The starting design is a 122-residue nanobody directed at a DUF2190 family protein from an uncultured Desulfovibrio species. It sits against the target's strands and adjoining loops, using all three complementarity-determining regions (CDRs). Every structure and binding outcome described here is computed, and none has been measured.

Target sequence: MQNFVREGRCIDYTPTADVLGGDIVVFPGMIAIASTDIPAGETGACEVNGVYELPKAAEAIAQGTRVYISETVDNNVTTHTATATAGPIYAGIAWETAAQDDAVVEVKINFGAPVAAKAGA

Starting nanobody: QVQLVESGGGSVQPGESLRLSCQASGRDVRFMIVAWYRQAPGKQRELVARIINVANIYYGDSAWGRFTISRDNTRNTVYLQMTSLNVEDTAVYYCNGMAYDGPGAPKMTSYWGRGTQVTVSS

In silico complex, binder last:
């Protein structure tokens, strides 16, 4: 391959606050899943491909639905939940149907494309 | 090692209140999905309430309007405040926590407490 550089399965990330393994990390144009605990100021690997269980909002999400990330500040900690409600942080596509009372939804992360945002959001 | 310890169960009369506690160790509850389940004799275990964060709380049909789930991050504890109890609320109440268990895990792992008995009788 004349222009191949690397597989691109992971991206390095240097957080400003501690990140636990499995947490969602939000980049400007994508999300990632921390591969390990990453202390503030240290560099660790984050996964950008694959199907992951993400905590979800209390709503049913059908297979193939676009999934977004809602950010919630809770005692000065930002936490992330998957939702079918369109927003600025795109997560990917629901890989299996999740019922309203399911705790998680399987998402193929960074797969597919978000809908265009409305002006004035 | 994530561990969950329930407390606060006991015997009460109909119409009274109880507060159950689920104290977590080995993981910060802010990064867990924590839920209360219950199982009455001869019945299937049912979801009572779940908290992911302050904006994402779910109540099962049996709990809606009477029970409140909340979280105290400084004590690493999740509470279930139960009010207007009746005999049908008699069950063993279990704390469940879900968290990613180890680096790079694509699935969350469930951890269960041993349960606390709640008995409502006249």
């Amino acid at each position: 391959m004349q222009n191949f550089v690397r597989e691109g399965r992971c991206i390095d990330y240097t957080p400003t606050a501690d990140v636990l393994g499995g947490d969602i990390v939000v980049f400007p144009g994508m999300i990632a899943i921390a591969s390990t605990d990453i202390p503030a100021g240290e560099t660790g690997a984050c996964e950008v491909n694959g199907v992951y269980e993400l905590p979800k909002a209390a709503e049913a999400i059908a297979q193939g639905t676009r999934v977004y990330i809602s950010e919630t500040v809770d005692n000065n900690v930002t936490t992330h939940t998957a939702t079918a409600t369109a927003g600025p942080i795109y997560a990917g596509i629901a890989w299996e149907t999740a019922a309203q009372d399911d705790a998680v939804v399987e998402v193929k992360i960074n797969f597919g494309a978000p809908v265009a945002a409305k002006a004035g959001a | 090692q994530v561990q969950l310890v329930e407390s606060g169960g006991g015997s009460v009369q109909p119409g009274e209140s109880l507060r159950l506690s689920c104290q977590a160790s080995g993981r910060d509850v802010r990064f867990m999905i924590v839920a209360w389940y219950r199982q009455a004799p001869g019945k299937q275990r049912e979801l009572v309430a779940r908290i992911i964060n302050v904006a994402n709380i779910y109540y099962g049909d049996s709990a809606w309007g009477r029970f409140t789930i909340s979280r105290d991050n400084t004590r690493n504890t999740v509470y279930l405040q139960m009010t207007s109890l009746n005999v049908e609320d008699t069950a063993v109440y279990y704390c469940n926590g879900m968290a990613y268990d180890g680096p790079g895990a694509p699935k969350m792992t469930s951890y269960w407490g041993r349960g606390t008995q709640v008995t409502v009788s006249s």

Numbering runs sequentially along each chain and follows no antibody scheme. In CDR1, Arg30 and Phe31 rest against target Val77, and Ile33 covers target Pro55 and Ala103. CDR2 reaches target Thr72, Thr79, Thr81 and Asp101, while framework Arg71 forms a salt bridge with target Asp74. CDR3 hydrogen-bonds to the backbone of target Ser35 and Glu53. All mutations are in the nanobody, and each variant is built on and compared with the parent, the best design up to that point.

The first variant has leucine in place of Ile33, asparagine in place of Arg50 and phenylalanine in place of Tyr100, and is predicted to be strongly destabilizing for binding. It cannot be placed reliably on the target, so its contacts are unknown. In the parent, Arg50 and Tyr100 hydrogen-bond to the backbone of target Asp101 and Glu53, respectively. A shorter side chain and a missing hydroxyl could forfeit these bonds.

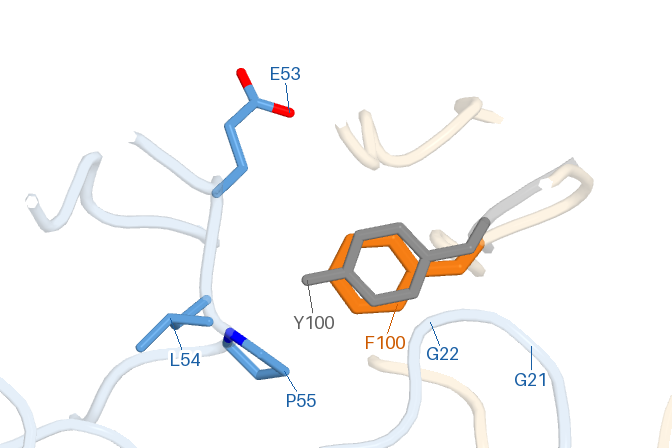
Phenylalanine in place of Tyr100 near target Gly22 and Glu53, with the old side chain gray, the new one orange and target residues blue. Throughout, dashed lines are the polar contacts of just the one model drawn; only those that persist from model to model count as bonds in the text.

Relative to the parent, arginine in place of Gly104 with leucine in place of Pro106 gives a poorer predicted binder, with no dependable pose. Both original CDR3 residues make backbone-to-backbone hydrogen bonds, Gly104 with target Ser35 and Pro106 with target Glu53. Glycine allows turns that other residues resist, so the loop may lose the shape these bonds require.

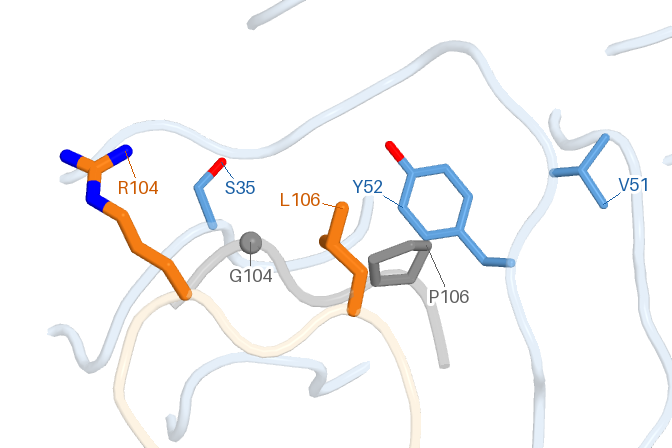
Arginine in place of Gly104 and leucine in place of Pro106, near target Ser35 and Tyr52.

Lysine in place of Arg50 with phenylalanine in place of Pro103 would seem to leave predicted affinity much lower. The binding mode is again uncertain. Lysine keeps the charge but may not reproduce arginine's bond to the target Asp101 backbone, while phenylalanine puts a bulky ring where a compact proline meets target Thr36.

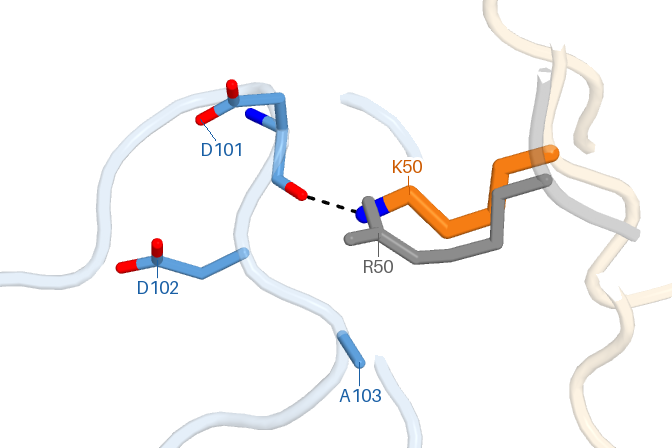
Lysine in place of Arg50, near target Asp101, Asp102 and Ala103.

For leucine in place of Ile33, tyrosine in place of Asn56 and alanine in place of Pro106, the computed call is worse. No trustworthy pose emerges. Tyrosine may be too large for the spot where Asn56 hydrogen-bonds to target Thr81, although the repeated leucine or the loss of proline's contact with target Tyr52 could also contribute.

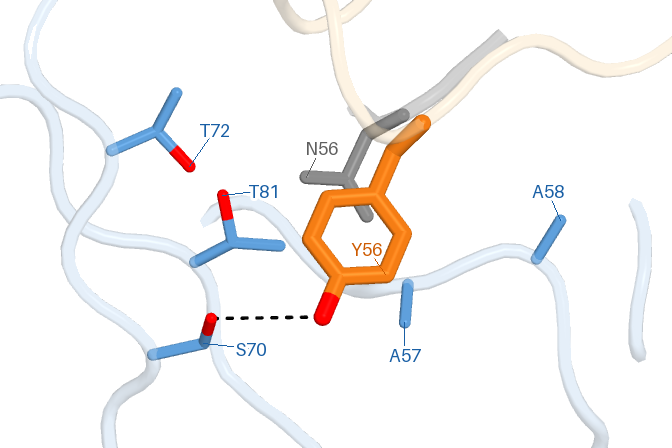
Tyrosine in place of Asn56, near target Ala57, Thr72 and Thr81.

Valine in place of Ile52, glutamate in place of Ala55 and lysine in place of Pro106 are together predicted to enhance binding. Ala55 only grazes target Thr72, whereas the longer, polar glutamate lies against it and hydrogen-bonds to it. That gain plausibly offsets looser contacts from Val52 to target Pro55 and from Lys106 to target Tyr52 and Glu53. Asn56 also trades its bond to target Thr81 for contact with target Ala57. This variant becomes the parent.

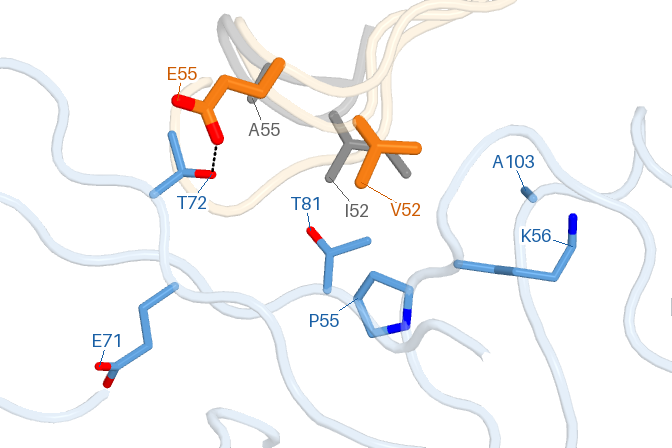
Valine in place of Ile52 and glutamate in place of Ala55, near target Pro55, Thr72 and Thr81.

Glycine in place of Asn56 with leucine in place of Pro103 is predicted to be strongly destabilizing for binding, and its position on the target is unresolved. Glycine removes the side chain lying against target Ala57 and Thr81. Pro103 only brushes target Ser35 and Thr36 in this parent, so any value it has may lie in stiffening CDR3.

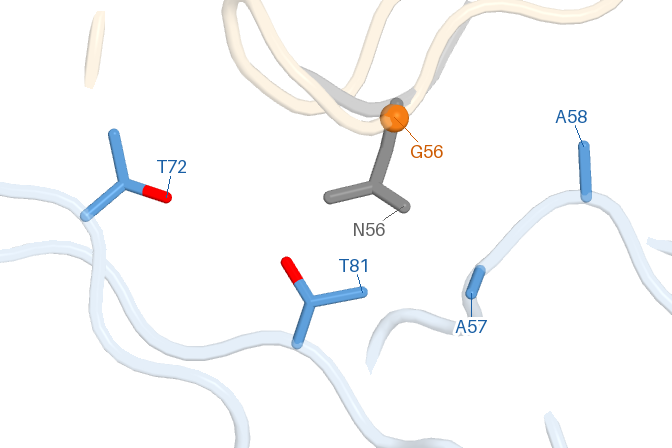
Glycine in place of Asn56, near target Ala57 and Thr81.

Compared with the parent, arginine in place of Phe31 with glycine in place of Ile33 makes a poorer predicted binder. Arg31 stays against target Leu20 and forms a salt bridge with target Asp23, but gives up target Val77. Gly33 leaves behind target Pro55 and Ala103. Although Met108 now meets target Pro55, the gains apparently do not repay the lost nonpolar contact.

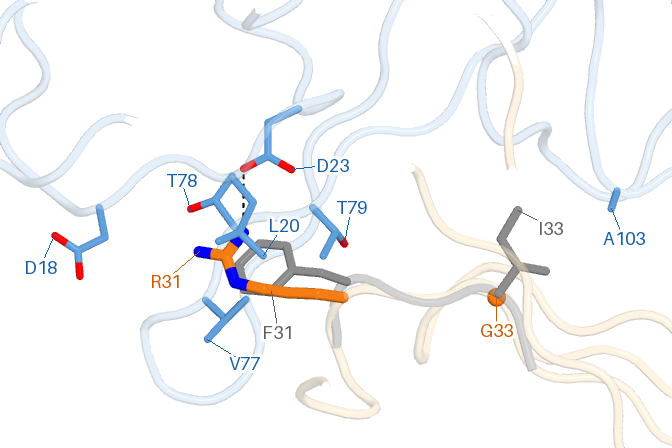
Arginine in place of Phe31 and glycine in place of Ile33, near target Leu20, Asp23, Val77 and Ala103.

With leucine in place of Met32 and arginine in place of Tyr100, predicted affinity appears higher. Arginine, with several hydrogen-bond donors, keeps tyrosine's bond to the target Glu53 backbone and adds one to the backbone of target Gly22. Arg30 also settles against target Asp74, and Met108 against target Pro55. Neither residue at position 32 makes lasting contact, so arginine is the likelier cause, though an indirect effect of leucine remains possible. Both mutations are carried forward.

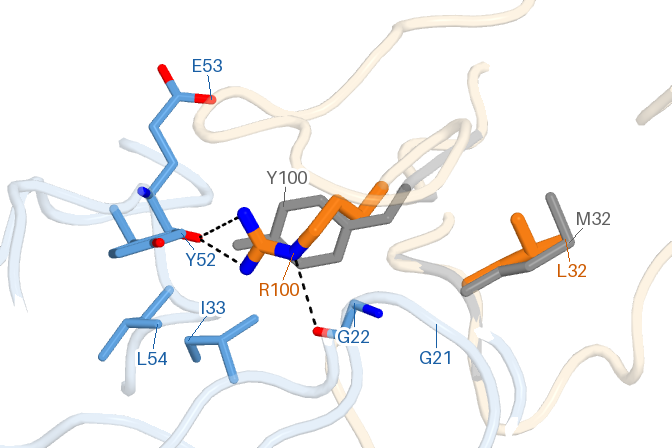
Arginine in place of Tyr100 and leucine in place of Met32, with target Gly22, Tyr52 and Glu53.

For isoleucine in place of both Tyr58 and Pro103, the predicted result is worse. Ile58 still meets target Ala58 and Asp101 but lacks the ring's reach to target Gln100. Ile103 adds target Ser35 to the existing contact with target Thr36, perhaps at the price of a less rigid loop.

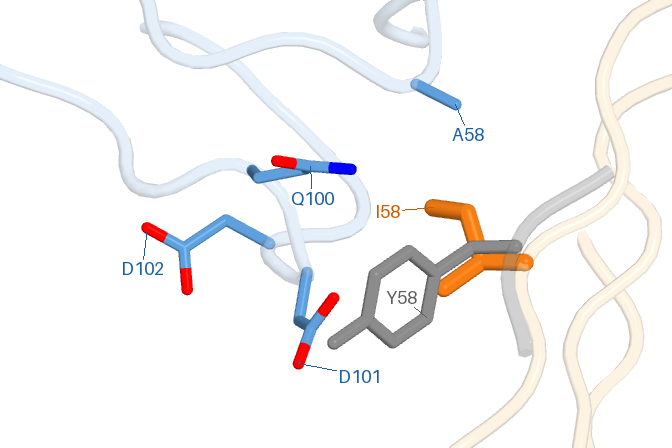
Isoleucine in place of Tyr58, near target Ala58, Gln100 and Asp101.

Proline in place of Asn53 with serine in place of Arg100 is predicted to reduce binding sharply, leaving no credible pose. Proline cannot supply asparagine's hydrogen bonds to target Thr72 and Thr81, and serine is probably too short to bridge the backbone of target Gly22 and Glu53.

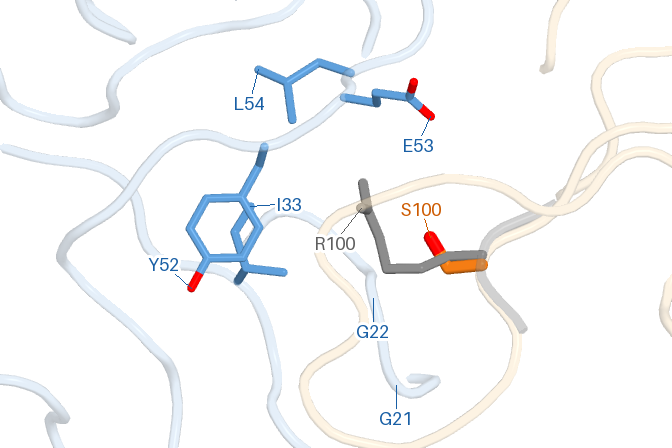
Serine in place of Arg100, near target Gly22 and Glu53.

Leucine in place of Ala105 with asparagine in place of Lys107 is modelled as strongly destabilizing for binding. Leu105 presses more fully against target Tyr52, and Asn107 remains against target Glu53, though without a complementary charge. However, the pose shifts, and in CDR1 Arg30 loses target Asp74 while Phe31 loses target Thr79. A closer local fit may therefore cost contacts across the interface.

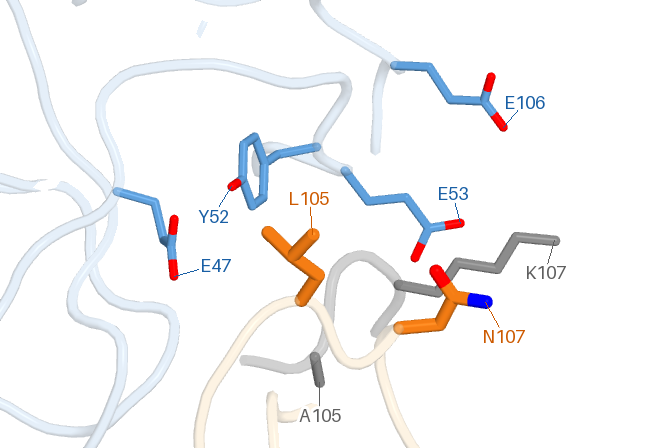
Leucine in place of Ala105 and asparagine in place of Lys107, near target Tyr52 and Glu53.

Relative to the parent, glutamate in place of the nanobody's Asp101 with serine in place of Ala105 gives a roughly equivalent predicted binder. Neither acid engages the target steadily, and serine, like alanine, only skims target Tyr52. Conservative changes at the periphery seem tolerated, and the parent is retained.

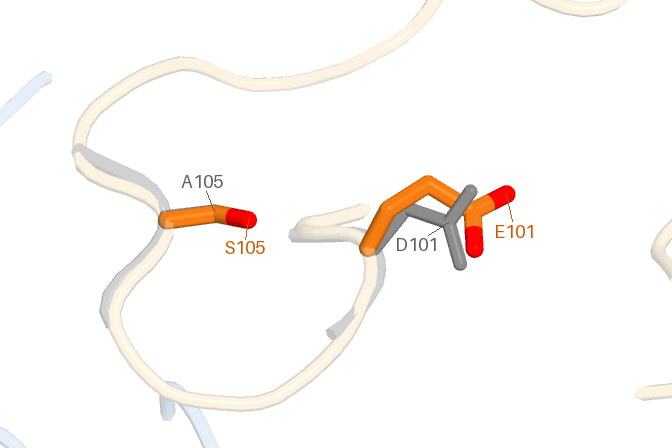
Glutamate in place of Asp101 and serine in place of Ala105, with no target residue close enough to be drawn.

Serine in place of Phe31, phenylalanine in place of Val52 and glutamate in place of Tyr58 appear to leave predicted affinity far lower. No reliable pose is found. The variant removes the rings that cover target Val77 and Thr79 on one side and target Ala58, Gln100 and Asp101 on the other. Glu58 might also be repelled by that aspartate, and Phe52 might crowd its neighbours.

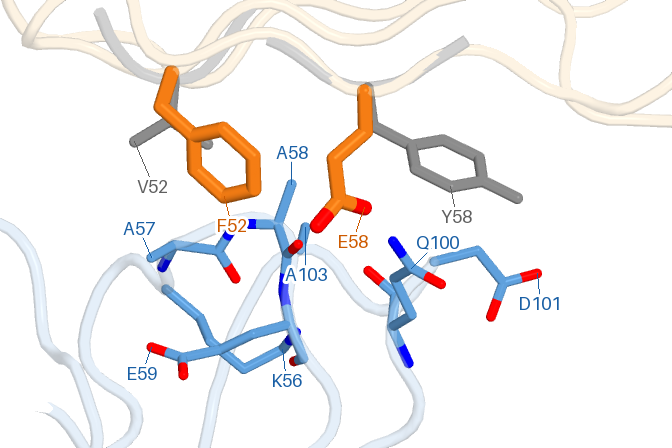
Glutamate in place of Tyr58 and phenylalanine in place of Val52, laid onto the parent's pose near target Lys56, Ala58 and Asp101.

For tyrosine in place of Val52 and lysine in place of both Ile57 and Arg100, the computed call is much worse. Tyr52 of the nanobody gains firmer contact with target Lys56 and Ala103 and a bond to the target Asp102 backbone, while position 57 remains marginal. Lys100 keeps the backbone bond to target Glu53 but loses that to target Gly22, suggesting that charge alone cannot replace arginine. CDR1 also loses contacts with target Asp74, Asn75 and Thr79.

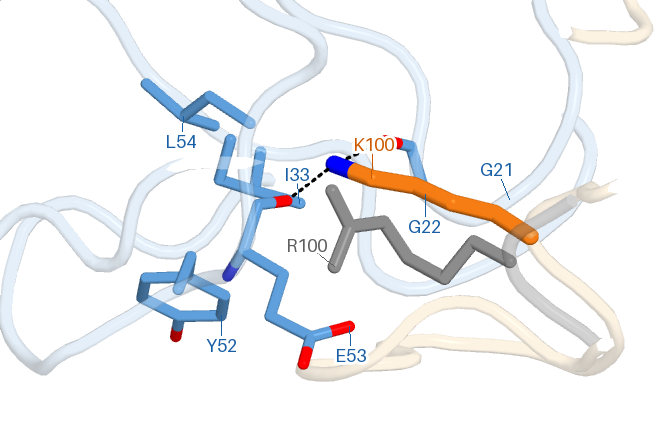
Lysine in place of Arg100, near target Gly22 and Glu53.

Tyrosine in place of both Arg50 and Asn53 is predicted to reduce binding. Tyr50 fits against target Asp101 to Ala103 and bonds to the backbone of target Gln100 and Asp102. Tyr53, however, exchanges hydrogen bonds to target Thr72 and Thr81 for contact with target Pro55 and Thr79. Arg30 gains a salt bridge to target Asp74, but it and Asn73 lose their bonds to target Asn75. The polar losses probably outweigh the gains.

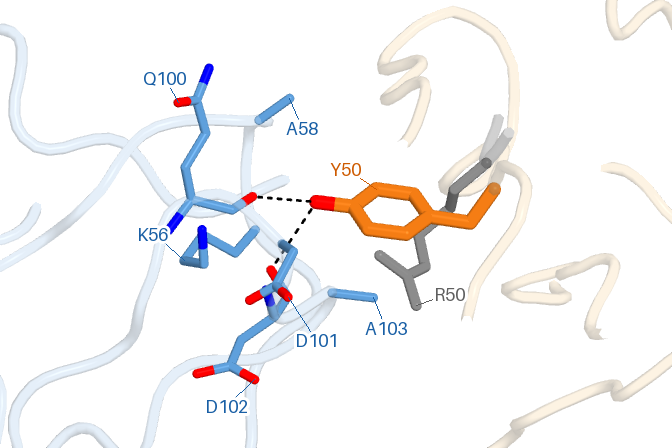
Tyrosine in place of Arg50, near target Gln100 to Ala103.

Histidine in place of Arg50 with asparagine in place of Gly102 is predicted to be stabilizing for binding. His50 gives up the backbone bond to target Asp101 but lies against that residue and target Ala103. Val52 now closes onto target Pro55 and Ala103, and Met98 reaches target Val104, so the compact ring may allow a snugger fit. Position 102 has no steady contact before or after, but an effect on loop shape cannot be excluded. Both mutations are kept.

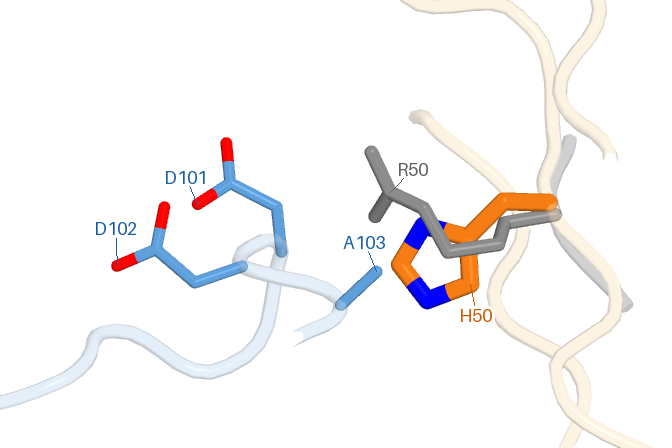
Histidine in place of Arg50, near target Asp101, Asp102 and Ala103.

This variant is the best design overall, with a confidently modelled interface and far better predicted binding than the start. It carries the new residues Leu32, His50, Val52, Glu55, Arg100, Asn102 and Lys106.

Final nanobody: QVQLVESGGGSVQPGESLRLSCQASGRDVRFLIVAWYRQAPGKQRELVAHIVNVENIYYGDSAWGRFTISRDNTRNTVYLQMTSLNVEDTAVYYCNGMARDNPGAKKMTSYWGRGTQVTVSS

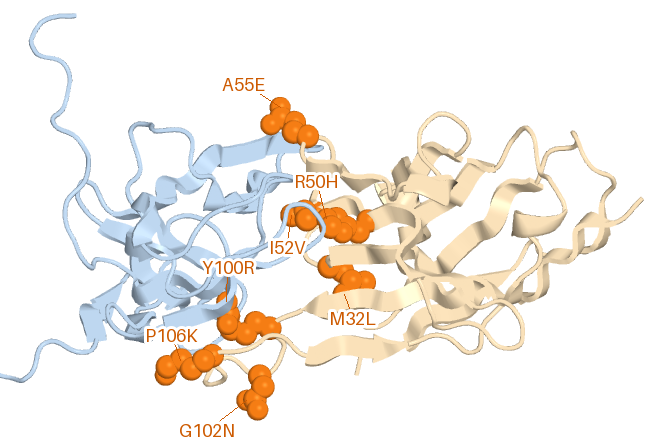
The final complex, with the target pale blue, the nanobody pale orange and side chains that differ from the start as orange spheres.

Because no mutation is tested alone, the preferences at single positions are inferences. The predictions favor nonpolar cover from Phe31 over target Leu20 and Val77, and from Ile33, Val52 and Met108 around target Pro55. They favor polar partners, Asn53 and Glu55, at the threonine patch around target Thr72, with Asn56 beside target Thr81 and with Arg30 and Arg71 engaging target Asp74. Near target Asp101, a compact histidine at position 50 and a tyrosine at 58 fit best. In CDR3, they favor arginine at 100 to bridge the backbone of target Gly22 and Glu53, along with Pro103, a small residue at 105 and Lys107. They weigh against stripping the hydrophobic side chains from CDR1, placing aromatic rings at 52, 53 or 56, replacing Pro103 with larger hydrophobic residues, and accepting a new local contact that pulls CDR1 off the target.